# Fitting a nanobody to a Legionellaceae phage envelope protein

The surface this nanobody covered combined a partly hydrophobic helical patch, a polar turn at the end of another helix, and the C-terminal tail. It belonged to a phage envelope protein from Legionellaceae, possibly a single domain of it. All structures and binding effects described here were computed, and none was measured.

Target sequence: MNSKIIHECTIGALEGRVSFPETVKKLIDINIERYHADLVRLEKVFYANNGETYIERLSFADCPCLTEQFDAETINAAIRSIQHNEIDYPEFLRRIIAGGCASYVVWIDGQFASYFGRKGECHIEKFPSQK

Starting nanobody: EVQLVESGGGLVQPGGSLRLSCAASGVTYRIVGAGWFRQAPGKGREFVATHSDLDGDDRTNYADSVKGRFTISRDNAGNSVYLQMNSLRAEDTAVYYCLFNTGDDDNWLDSEKYWGQGTQVTVSS

Backbone model:
Amino acid sequence: MNSKIIHECTIGALEGRVSFPETVKKLIDINIERYHADLVRLEKVFYANNGETYIERLSFADCPCLTEQFDAETINAAIRSIQHNEIDYPEFLRRIIAGGCASYVVWIDGQFASYFGRKGECHIEKFPSQK
Amino acid sequence: EVQLVESGGGLVQPGGSLRLSCAASGVTYRIVGAGWFRQAPGKGREFVATHSDLDGDDRTNYADSVKGRFTISRDNAGNSVYLQMNSLRAEDTAVYYCLFNTGDDDNWLDSEKYWGQGTQVTVSS
Repeated sequence: MNSKIIHECTIGALEGRVSFPETVKKLIDINIERYHADLVRLEKVFYANNGETYIERLSFADCPCLTEQFDAETINAAIRSIQHNEIDYPEFLRRIIAGGCASYVVWIDGQFASYFGRKGECHIEKFPSQK
Repeated sequence: EVQLVESGGGLVQPGGSLRLSCAASGVTYRIVGAGWFRQAPGKGREFVATHSDLDGDDRTNYADSVKGRFTISRDNAGNSVYLQMNSLRAEDTAVYYCLFNTGDDDNWLDSEKYWGQGTQVTVSS
């Protein structure tokens, strides 16, 4: 497991230096198949295709309380805003947590992300199509 | 190799104006977004303004603290971004960083962020 690259991607994202496409590209190169973000524990767990795992802490200011209601429109709006560079990754996290997102999974091999509420609600965001 | 050249910073009195410029060269993919962030001493980097035309959706957005005073613009080729800063206040004092985001229509993973080295803006009473 190349934990240095994982750490650089996590810190780079939190500091606004590394984008989501850049992160996914680097994680593919080190054989990461998926990662799970727990927004209650504030951590990510990365899974390599050989079964190895690595845990990375998420640390950012002003983390809001997780709401009970799951608002997929709020989550989708936050995704659009970070894609357009209107917000950084910490603000993206604040917005989805405020929208009721308790966790998400980036399925790199599956090419989509799943956003989960506290009662198992789910919002699916497919990766862009490649041509 | 991608190079960003920032200019236009300096010392200005409250109520004054400055125009920041940032030009990109060596860009292989299309520039789909550009923007400005700033960092005051002892603080984190703060969003200021962006312009994006990702997915044909032409969006411009400003931080609440600068709305009505700052205007972002780009040239027609999209290789330069500008920030017109009017009615400057002491709290606008910071290092301003330009951001370019590239995209590739054939492979979304070939998207990169590029940051300038920063230009100092000081608003002094």

Residues are numbered sequentially along each chain, without an antibody numbering scheme. In the starting model, the binder's CDR2 and nearby framework met target His84, Asn85 and Glu86. From CDR3, Trp108 lay against target Phe20, Pro21, Val24, Phe127 and Pro128, while Asp110 formed a salt bridge with target Lys25. Every replacement below was made in the binder, on the current lead, meaning the best design up to that point.

## 1. p.Gly33Ser

The replacement p.Gly33Ser likely favored complex formation, and this candidate became the current lead. Gly33, in CDR1, had made no lasting contact. Serine added a small hydroxyl group that hydrogen-bonded to target Asn85, a plausible source of the gain.

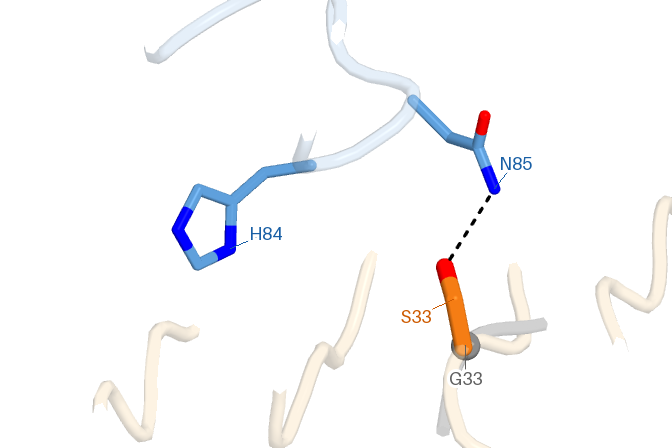
Close-up of p.Gly33Ser by target His84 and Asn85, with the old side chain in gray, the new one in orange and target residues in blue. Here and below, any dashes link polar atoms that lie close in one sampled model; the description keeps to bonds found in a majority of the models.

## 2. p.Lys113Thr

Carrying p.Lys113Thr, the modelled complex appeared more stable than the current lead, and the replacement was kept. The long CDR3 lysine had only brushed the target, whereas the compact threonine hydrogen-bonded to target Asn85.

Binder Ser33 lost its own bond to Asn85, and Ser52 let go of target His84. The framework engaged instead: Arg45 bonded backbone to backbone with target Glu15, and Phe47 packed against target Ile87 and made a backbone hydrogen bond to Asp88. The benefit may have come from this whole rearrangement.

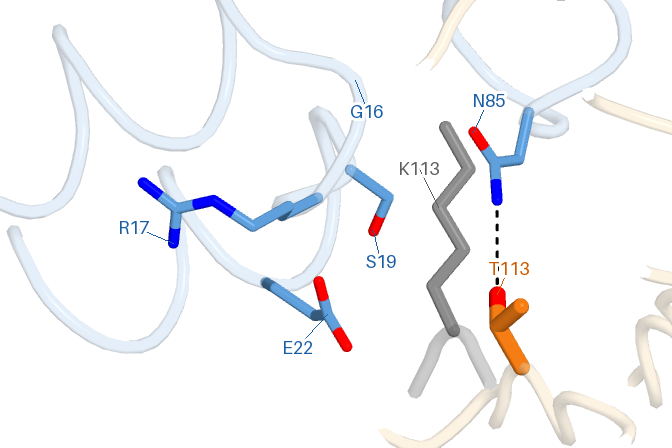
Close-up of p.Lys113Thr with target Gly16, Arg17, Ser19, Glu22 and Asn85.

## 3. p.Gly103Tyr

The p.Gly103Tyr variant was predicted to bind worse than the current lead and was dropped. CDR3 Gly103 had no steady partner, and tyrosine merely grazed target Pro128 and Ser129. Binder Ser33 and Ser52 recovered their earlier bonds, but the new Arg45 and Phe47 contacts disappeared, apparently a poor exchange.

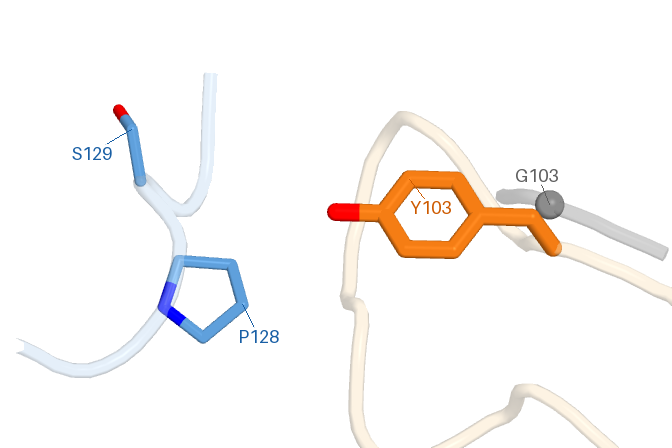
Close-up of p.Gly103Tyr with target Pro128 and Ser129.

## 4. p.Leu99Met, p.Asn101Ile, p.Asp106Glu and p.Asp110Tyr

Together, p.Leu99Met, p.Asn101Ile, p.Asp106Glu and p.Asp110Tyr likely disfavored complex formation strongly, so the lead stood. Within CDR3, Met99 packed more closely on target Asn85, while positions 101 and 106 remained marginal. Tyr110 rested against target Lys25, giving up the salt bridge. The recently gained framework contacts vanished again, and no single replacement could be blamed.

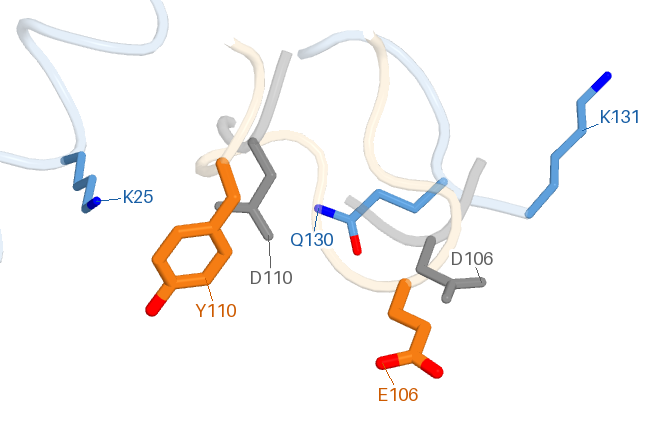
Close-up of p.Asp106Glu and p.Asp110Tyr with target Lys25, Gln130 and Lys131.

## 5. p.Gly56Asp

With p.Gly56Asp, the predicted complex appeared less stable than the current lead, which was retained. Neither residue at this CDR2 position made a steady contact, yet the pose shifted, and binder Arg45 and Phe47 lost their hold on target Glu15, Ile87 and Asp88. Local contacts did not explain this. Glycine may have allowed a loop shape that aspartate resisted.

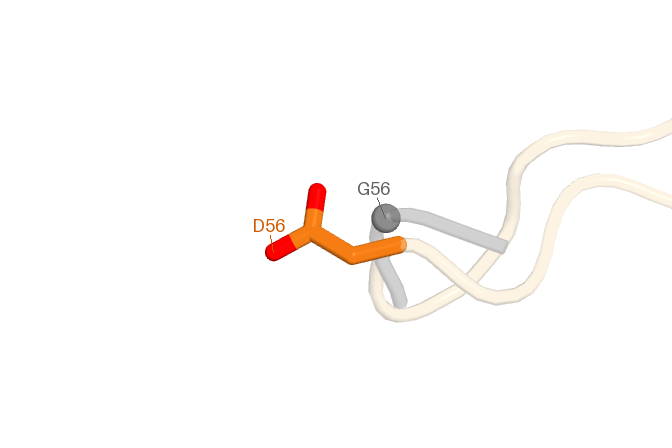
Close-up of p.Gly56Asp, with the old binder laid onto the new pose and no target residue near enough to draw.

## 6. p.Trp108Phe

The p.Trp108Phe variant was predicted to bind far worse and was discarded. CDR3 Trp108 had spanned target Phe20, Pro21, Val24, Phe127, Pro128 and Gln130. With phenylalanine, the nanobody could not be placed reliably. An aromatic ring alone seemed insufficient, perhaps because this patch needed the broader indole of tryptophan.

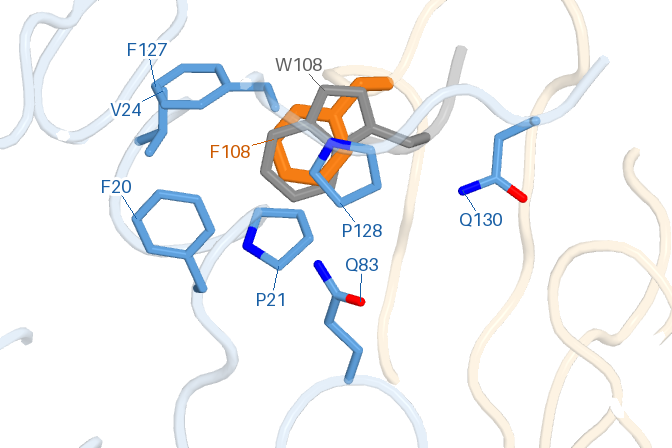
Close-up of p.Trp108Phe with target Phe20, Pro21, Val24, Gln83, Phe127, Pro128 and Gln130.

## 7. p.Asp58Gly, p.Asn101Trp and p.Gly103Tyr

Combining p.Asp58Gly, p.Asn101Trp and p.Gly103Tyr likely hindered complex formation severely, and none was carried forward. Position 58, in CDR2, had no steady contact either way. Trp101 packed on target Asn85, which asparagine had only skimmed, while Tyr103 hardly reached target Pro128. The same framework contacts were lost once more, though the responsible replacement was unclear.

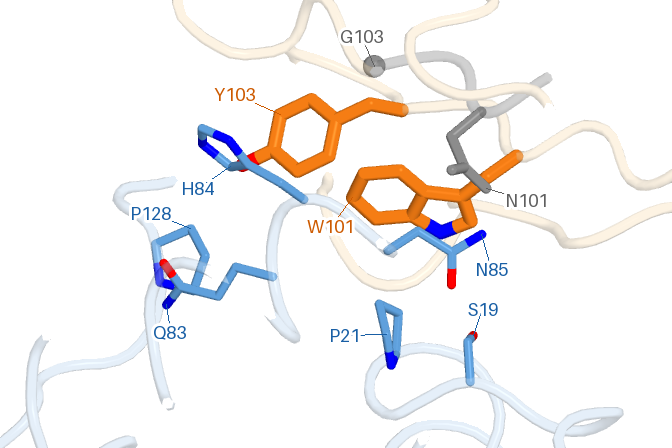
Close-up of p.Asn101Trp and p.Gly103Tyr with target Ser19, Pro21, Gln83, His84, Asn85 and Pro128.

## 8. p.Ser52Arg, p.Leu54Asp, p.Trp108Met and p.Asp110Glu

Carrying p.Ser52Arg, p.Leu54Asp, p.Trp108Met and p.Asp110Glu, the modelled complex appeared far less stable than the current lead and was set aside. In CDR2, Ser52 had bonded to target Glu86 and Leu54 had packed on target His84. Both became charged, while CDR3 lost its broad tryptophan and its Lys25 partner grew longer. No dependable pose emerged. Losing Trp108 could have been enough, judging by candidate 6.

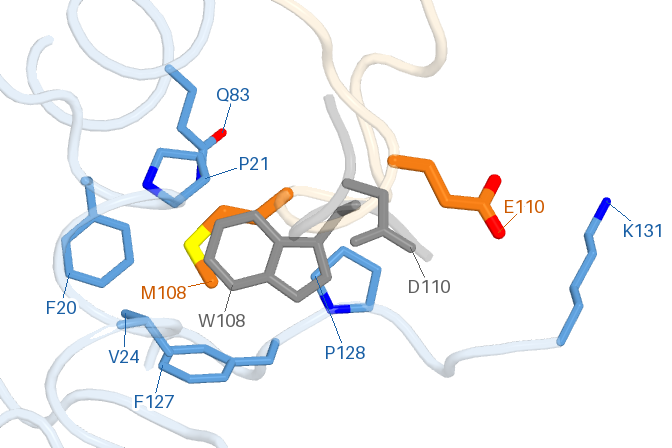
Close-up of p.Trp108Met and p.Asp110Glu with target Phe20, Pro21, Val24, Gln83, Phe127, Pro128 and Lys131.

## 9. p.Asn101Trp, p.Asp105Gly and p.Asp110Ala

The variant with p.Asn101Trp, p.Asp105Gly and p.Asp110Ala was a keeper: predicted to bind better, it became the current lead. Trp101 now packed on target Pro21 and His84 as well as Asn85. Gly105 gave up a backbone bond to target Lys131, against which binder Asp106 now packed, and binder Trp108 gained a hydrogen bond to the backbone of target Gln83.

Ala110 abandoned the Lys25 salt bridge, so that pairing was dispensable here. Removing the aspartates may have let CDR3 settle differently, but this candidate could not separate the three effects.

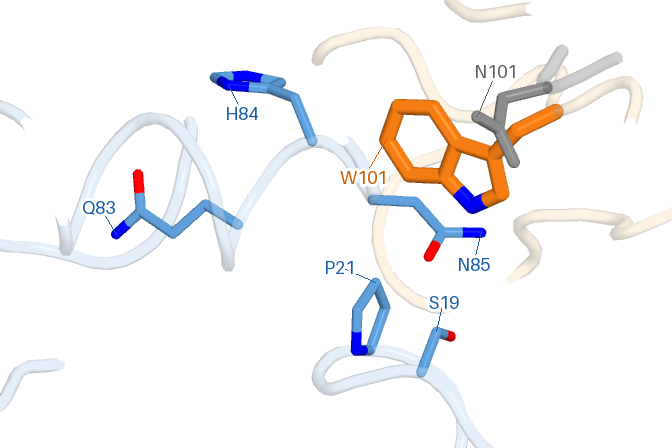
Close-up of p.Asn101Trp with target Ser19, Pro21, Gln83, His84 and Asn85.

## 10. p.Tyr29Asp, p.Val32Ala, p.Leu54Pro and p.Gly103Tyr

As a set, p.Tyr29Asp, p.Val32Ala, p.Leu54Pro and p.Gly103Tyr likely favored complex formation, and all four entered the current lead. The CDR1 positions, 29 and 32, made no steady contact before or after. Pro54 packed on target His84 as leucine had.

Tyr103 now packed on target His84 and Pro128 and hydrogen-bonded to the backbone of Ser129. The same replacement had hurt on its own in candidate 3, suggesting that its fit depended on the surrounding loops, although its share of this gain was not isolated.

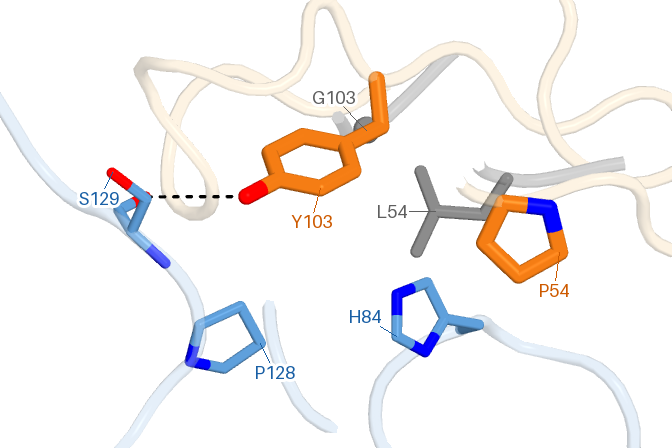
Close-up of p.Gly103Tyr and p.Leu54Pro with target His84, Pro128 and Ser129.

## 11. p.Trp101Asn

With p.Trp101Asn, the predicted complex appeared far less stable than the current lead, so tryptophan stayed. The restored asparagine lost target Pro21 and only brushed His84 and Asn85. Binder Asp106 also lost its salt bridge to target Lys131, and Phe47 its packing on target Glu86. This lone reversal showed that Trp101 mattered in this background, probably by filling the space between Pro21 and the turn.

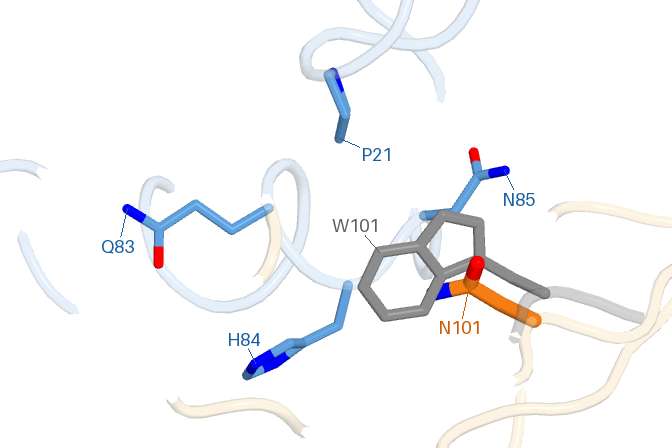
Close-up of p.Trp101Asn with target Pro21, Gln83, His84 and Asn85.

## 12. p.Thr50Gln, p.Arg59Leu and p.Leu109Met

The variant with p.Thr50Gln, p.Arg59Leu and p.Leu109Met was dropped, with far weaker predicted binding and no trustworthy pose. In CDR2, Thr50 had bonded to the backbone of target Glu86, while Arg59 had paired with its charge and bonded to target His84. Leucine could do neither of arginine's jobs. CDR3 Leu109 had packed on target Val24, Lys25 and Gln130, so disruption at either site was plausible.

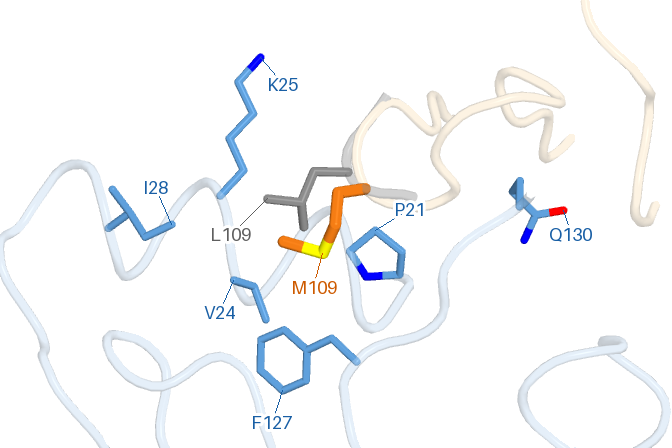
Close-up of p.Leu109Met with target Pro21, Val24, Lys25, Ile28, Phe127 and Gln130.

## 13. p.Asp57Glu, p.Trp101Gly and p.Tyr103Gly

Introducing p.Asp57Glu, p.Trp101Gly and p.Tyr103Gly likely disfavored complex formation strongly, leaving the lead unchanged. CDR2 Asp57 had no steady partner, but the two glycines removed the rings lying against target Pro21, His84, Asn85 and Pro128. The model found no reliable placement, consistent with the earlier cost of losing Trp101.

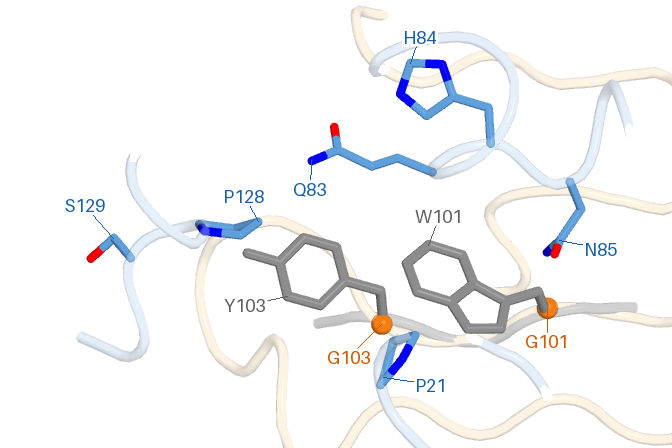
Close-up of p.Trp101Gly and p.Tyr103Gly with target Pro21, Gln83, His84, Asn85, Pro128 and Ser129.

## 14. p.Ser33Gly, p.Leu99Ser, p.Trp101Tyr and p.Asn107Ser

Carrying p.Ser33Gly, p.Leu99Ser, p.Trp101Tyr and p.Asn107Ser, the modelled complex appeared much less stable than the current lead and was not kept. Ser33 had been bonding to the backbone of target His84, and CDR3 Asn107 to target Gln130, while Leu99 was peripheral. The resulting pose was too uncertain to interpret. Tyrosine may have been too small at position 101, but it was never tested alone.

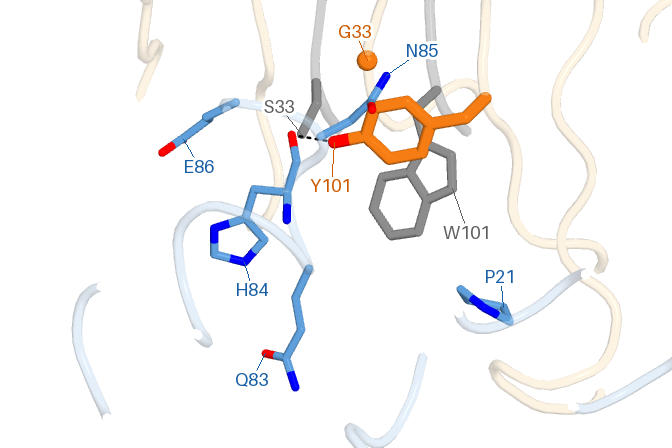
Close-up of p.Trp101Tyr and p.Ser33Gly with target Pro21, Gln83, His84, Asn85 and Glu86.

## 15. p.Arg59Asp, p.Ser111Ala and p.Thr113Asn

The variant with p.Arg59Asp, p.Ser111Ala and p.Thr113Asn was predicted to bind far worse and was dropped. It had no credible pose. Reversing the charge of target Glu86's salt-bridge partner plausibly turned attraction into repulsion. However, Thr113's bond to target Asn85 was also at stake, while CDR3 Ser111 had only grazed target Pro21.

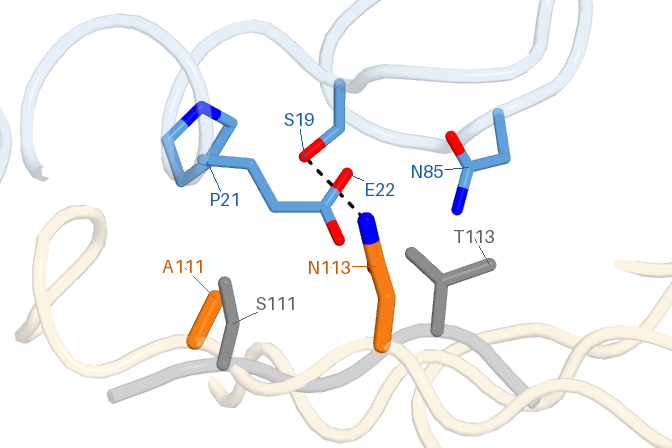
Close-up of p.Thr113Asn and p.Ser111Ala with target Ser19, Pro21, Glu22 and Asn85.

## 16. p.Ser33Asn, p.Ser52Asn, p.Arg59Tyr and p.Trp108Tyr

Together, p.Ser33Asn, p.Ser52Asn, p.Arg59Tyr and p.Trp108Tyr likely impaired complex formation severely, and the lead held. The serines and arginine had bonded to target His84 and Glu86. Trp108 had covered the hydrophobic patch and bonded to target Gln83, Ser129 and Gln130. Larger amides, a lost charge and a smaller ring could each have contributed, and no reliable pose was available to distinguish them.

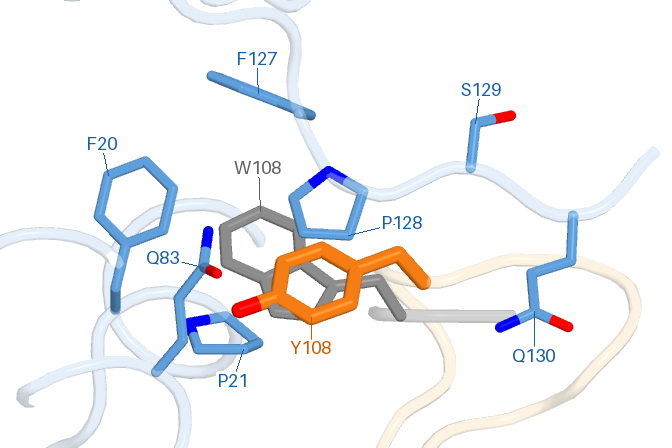
Close-up of p.Trp108Tyr with target Phe20, Pro21, Gln83, Phe127, Pro128, Ser129 and Gln130.

## 17. p.Ser33Gly, p.Asp106Gly and p.Thr113Leu

With p.Ser33Gly, p.Asp106Gly and p.Thr113Leu, the predicted complex appeared far less stable than the current lead and was discarded. Gly33 lost the bond to target His84, Gly106 the salt bridge and backbone bond to target Lys131, and Leu113 the bond to target Asn85. Binder Asp64 also came near the like-charged target Glu91. The combined loss of polar anchors probably outweighed the contacts gained elsewhere.

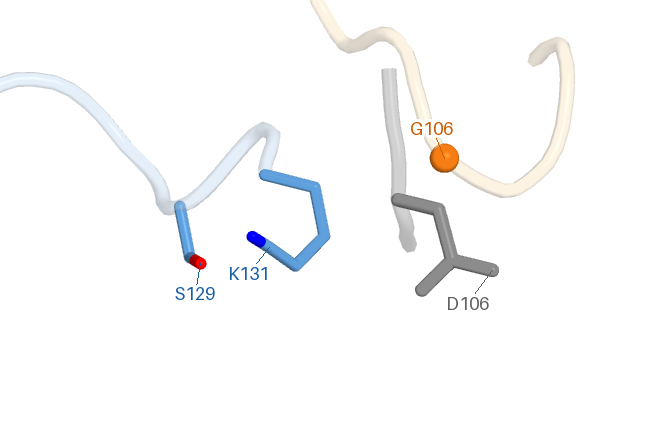
Close-up of p.Asp106Gly with target Ser129 and Lys131.

## 18. p.Leu109Asp

The p.Leu109Asp variant was predicted to bind far worse and was dropped. Leu109 had packed on target Val24, Lys25 and Gln130, with a backbone bond to Gln130. Aspartate left the pose unresolved despite the nearby positive lysine. The site seemed to call for nonpolar packing, and burying a carboxylate beside Val24 would be costly.

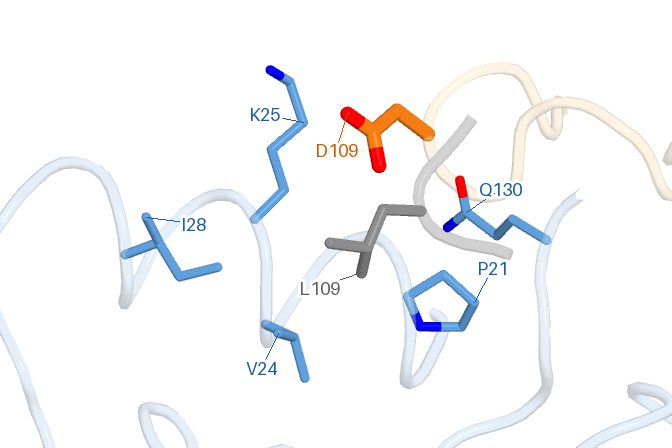
Close-up of p.Leu109Asp with target Pro21, Val24, Lys25, Ile28 and Gln130.

## What this target wants from a binder

The best design was candidate 10, which also carried the replacements from candidates 1, 2 and 9. It had a confidently modelled interface and was predicted to bind far better than the starting nanobody.

Final nanobody: EVQLVESGGGLVQPGGSLRLSCAASGVTDRIASAGWFRQAPGKGREFVATHSDPDGDDRTNYADSVKGRFTISRDNAGNSVYLQMNSLRAEDTAVYYCLFWTYDGDNWLASETYWGQGTQVTVSS

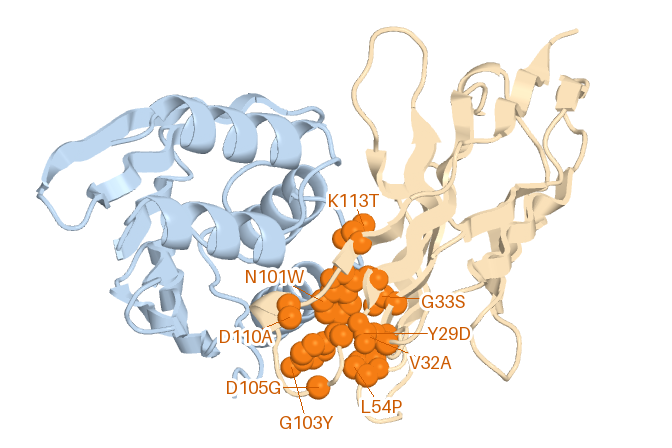
The whole final complex, with the target in pale blue, the binder in pale orange and side chains that differ from the start as orange spheres.

The predictions favored large nonpolar side chains in CDR3. Single replacements supported binder Trp108 over the target patch around Phe20 and Phe127, Trp101 between target Pro21 and the His84–Asn85 turn, and Leu109 against target Val24. Tyr103 fitted beside target Pro128 only after other changes.

Around the turn, the models favored small hydroxyl side chains, with binder Ser33 bonding to target His84, Thr113 to Asn85, and Thr50 and Ser52 to Glu86. Binder Arg59 complemented the charge of target Glu86, as Asp106 did for target Lys131. Of these, only positions 33 and 113 were tested singly. The framework contributed too, through binder Phe37, Arg45, Phe47 and Asn61, around target Glu15–Gly16 and Glu86–Asp88.

The predictions argued against shrinking either CDR3 tryptophan, placing aspartate at 56 or 109, or removing several polar anchors at once. Every candidate that replaced Arg59 also fared far worse, though always with other changes. The salt bridge to target Lys25 could be spared, but added bulk was disfavored when it came at the expense of the framework's grip.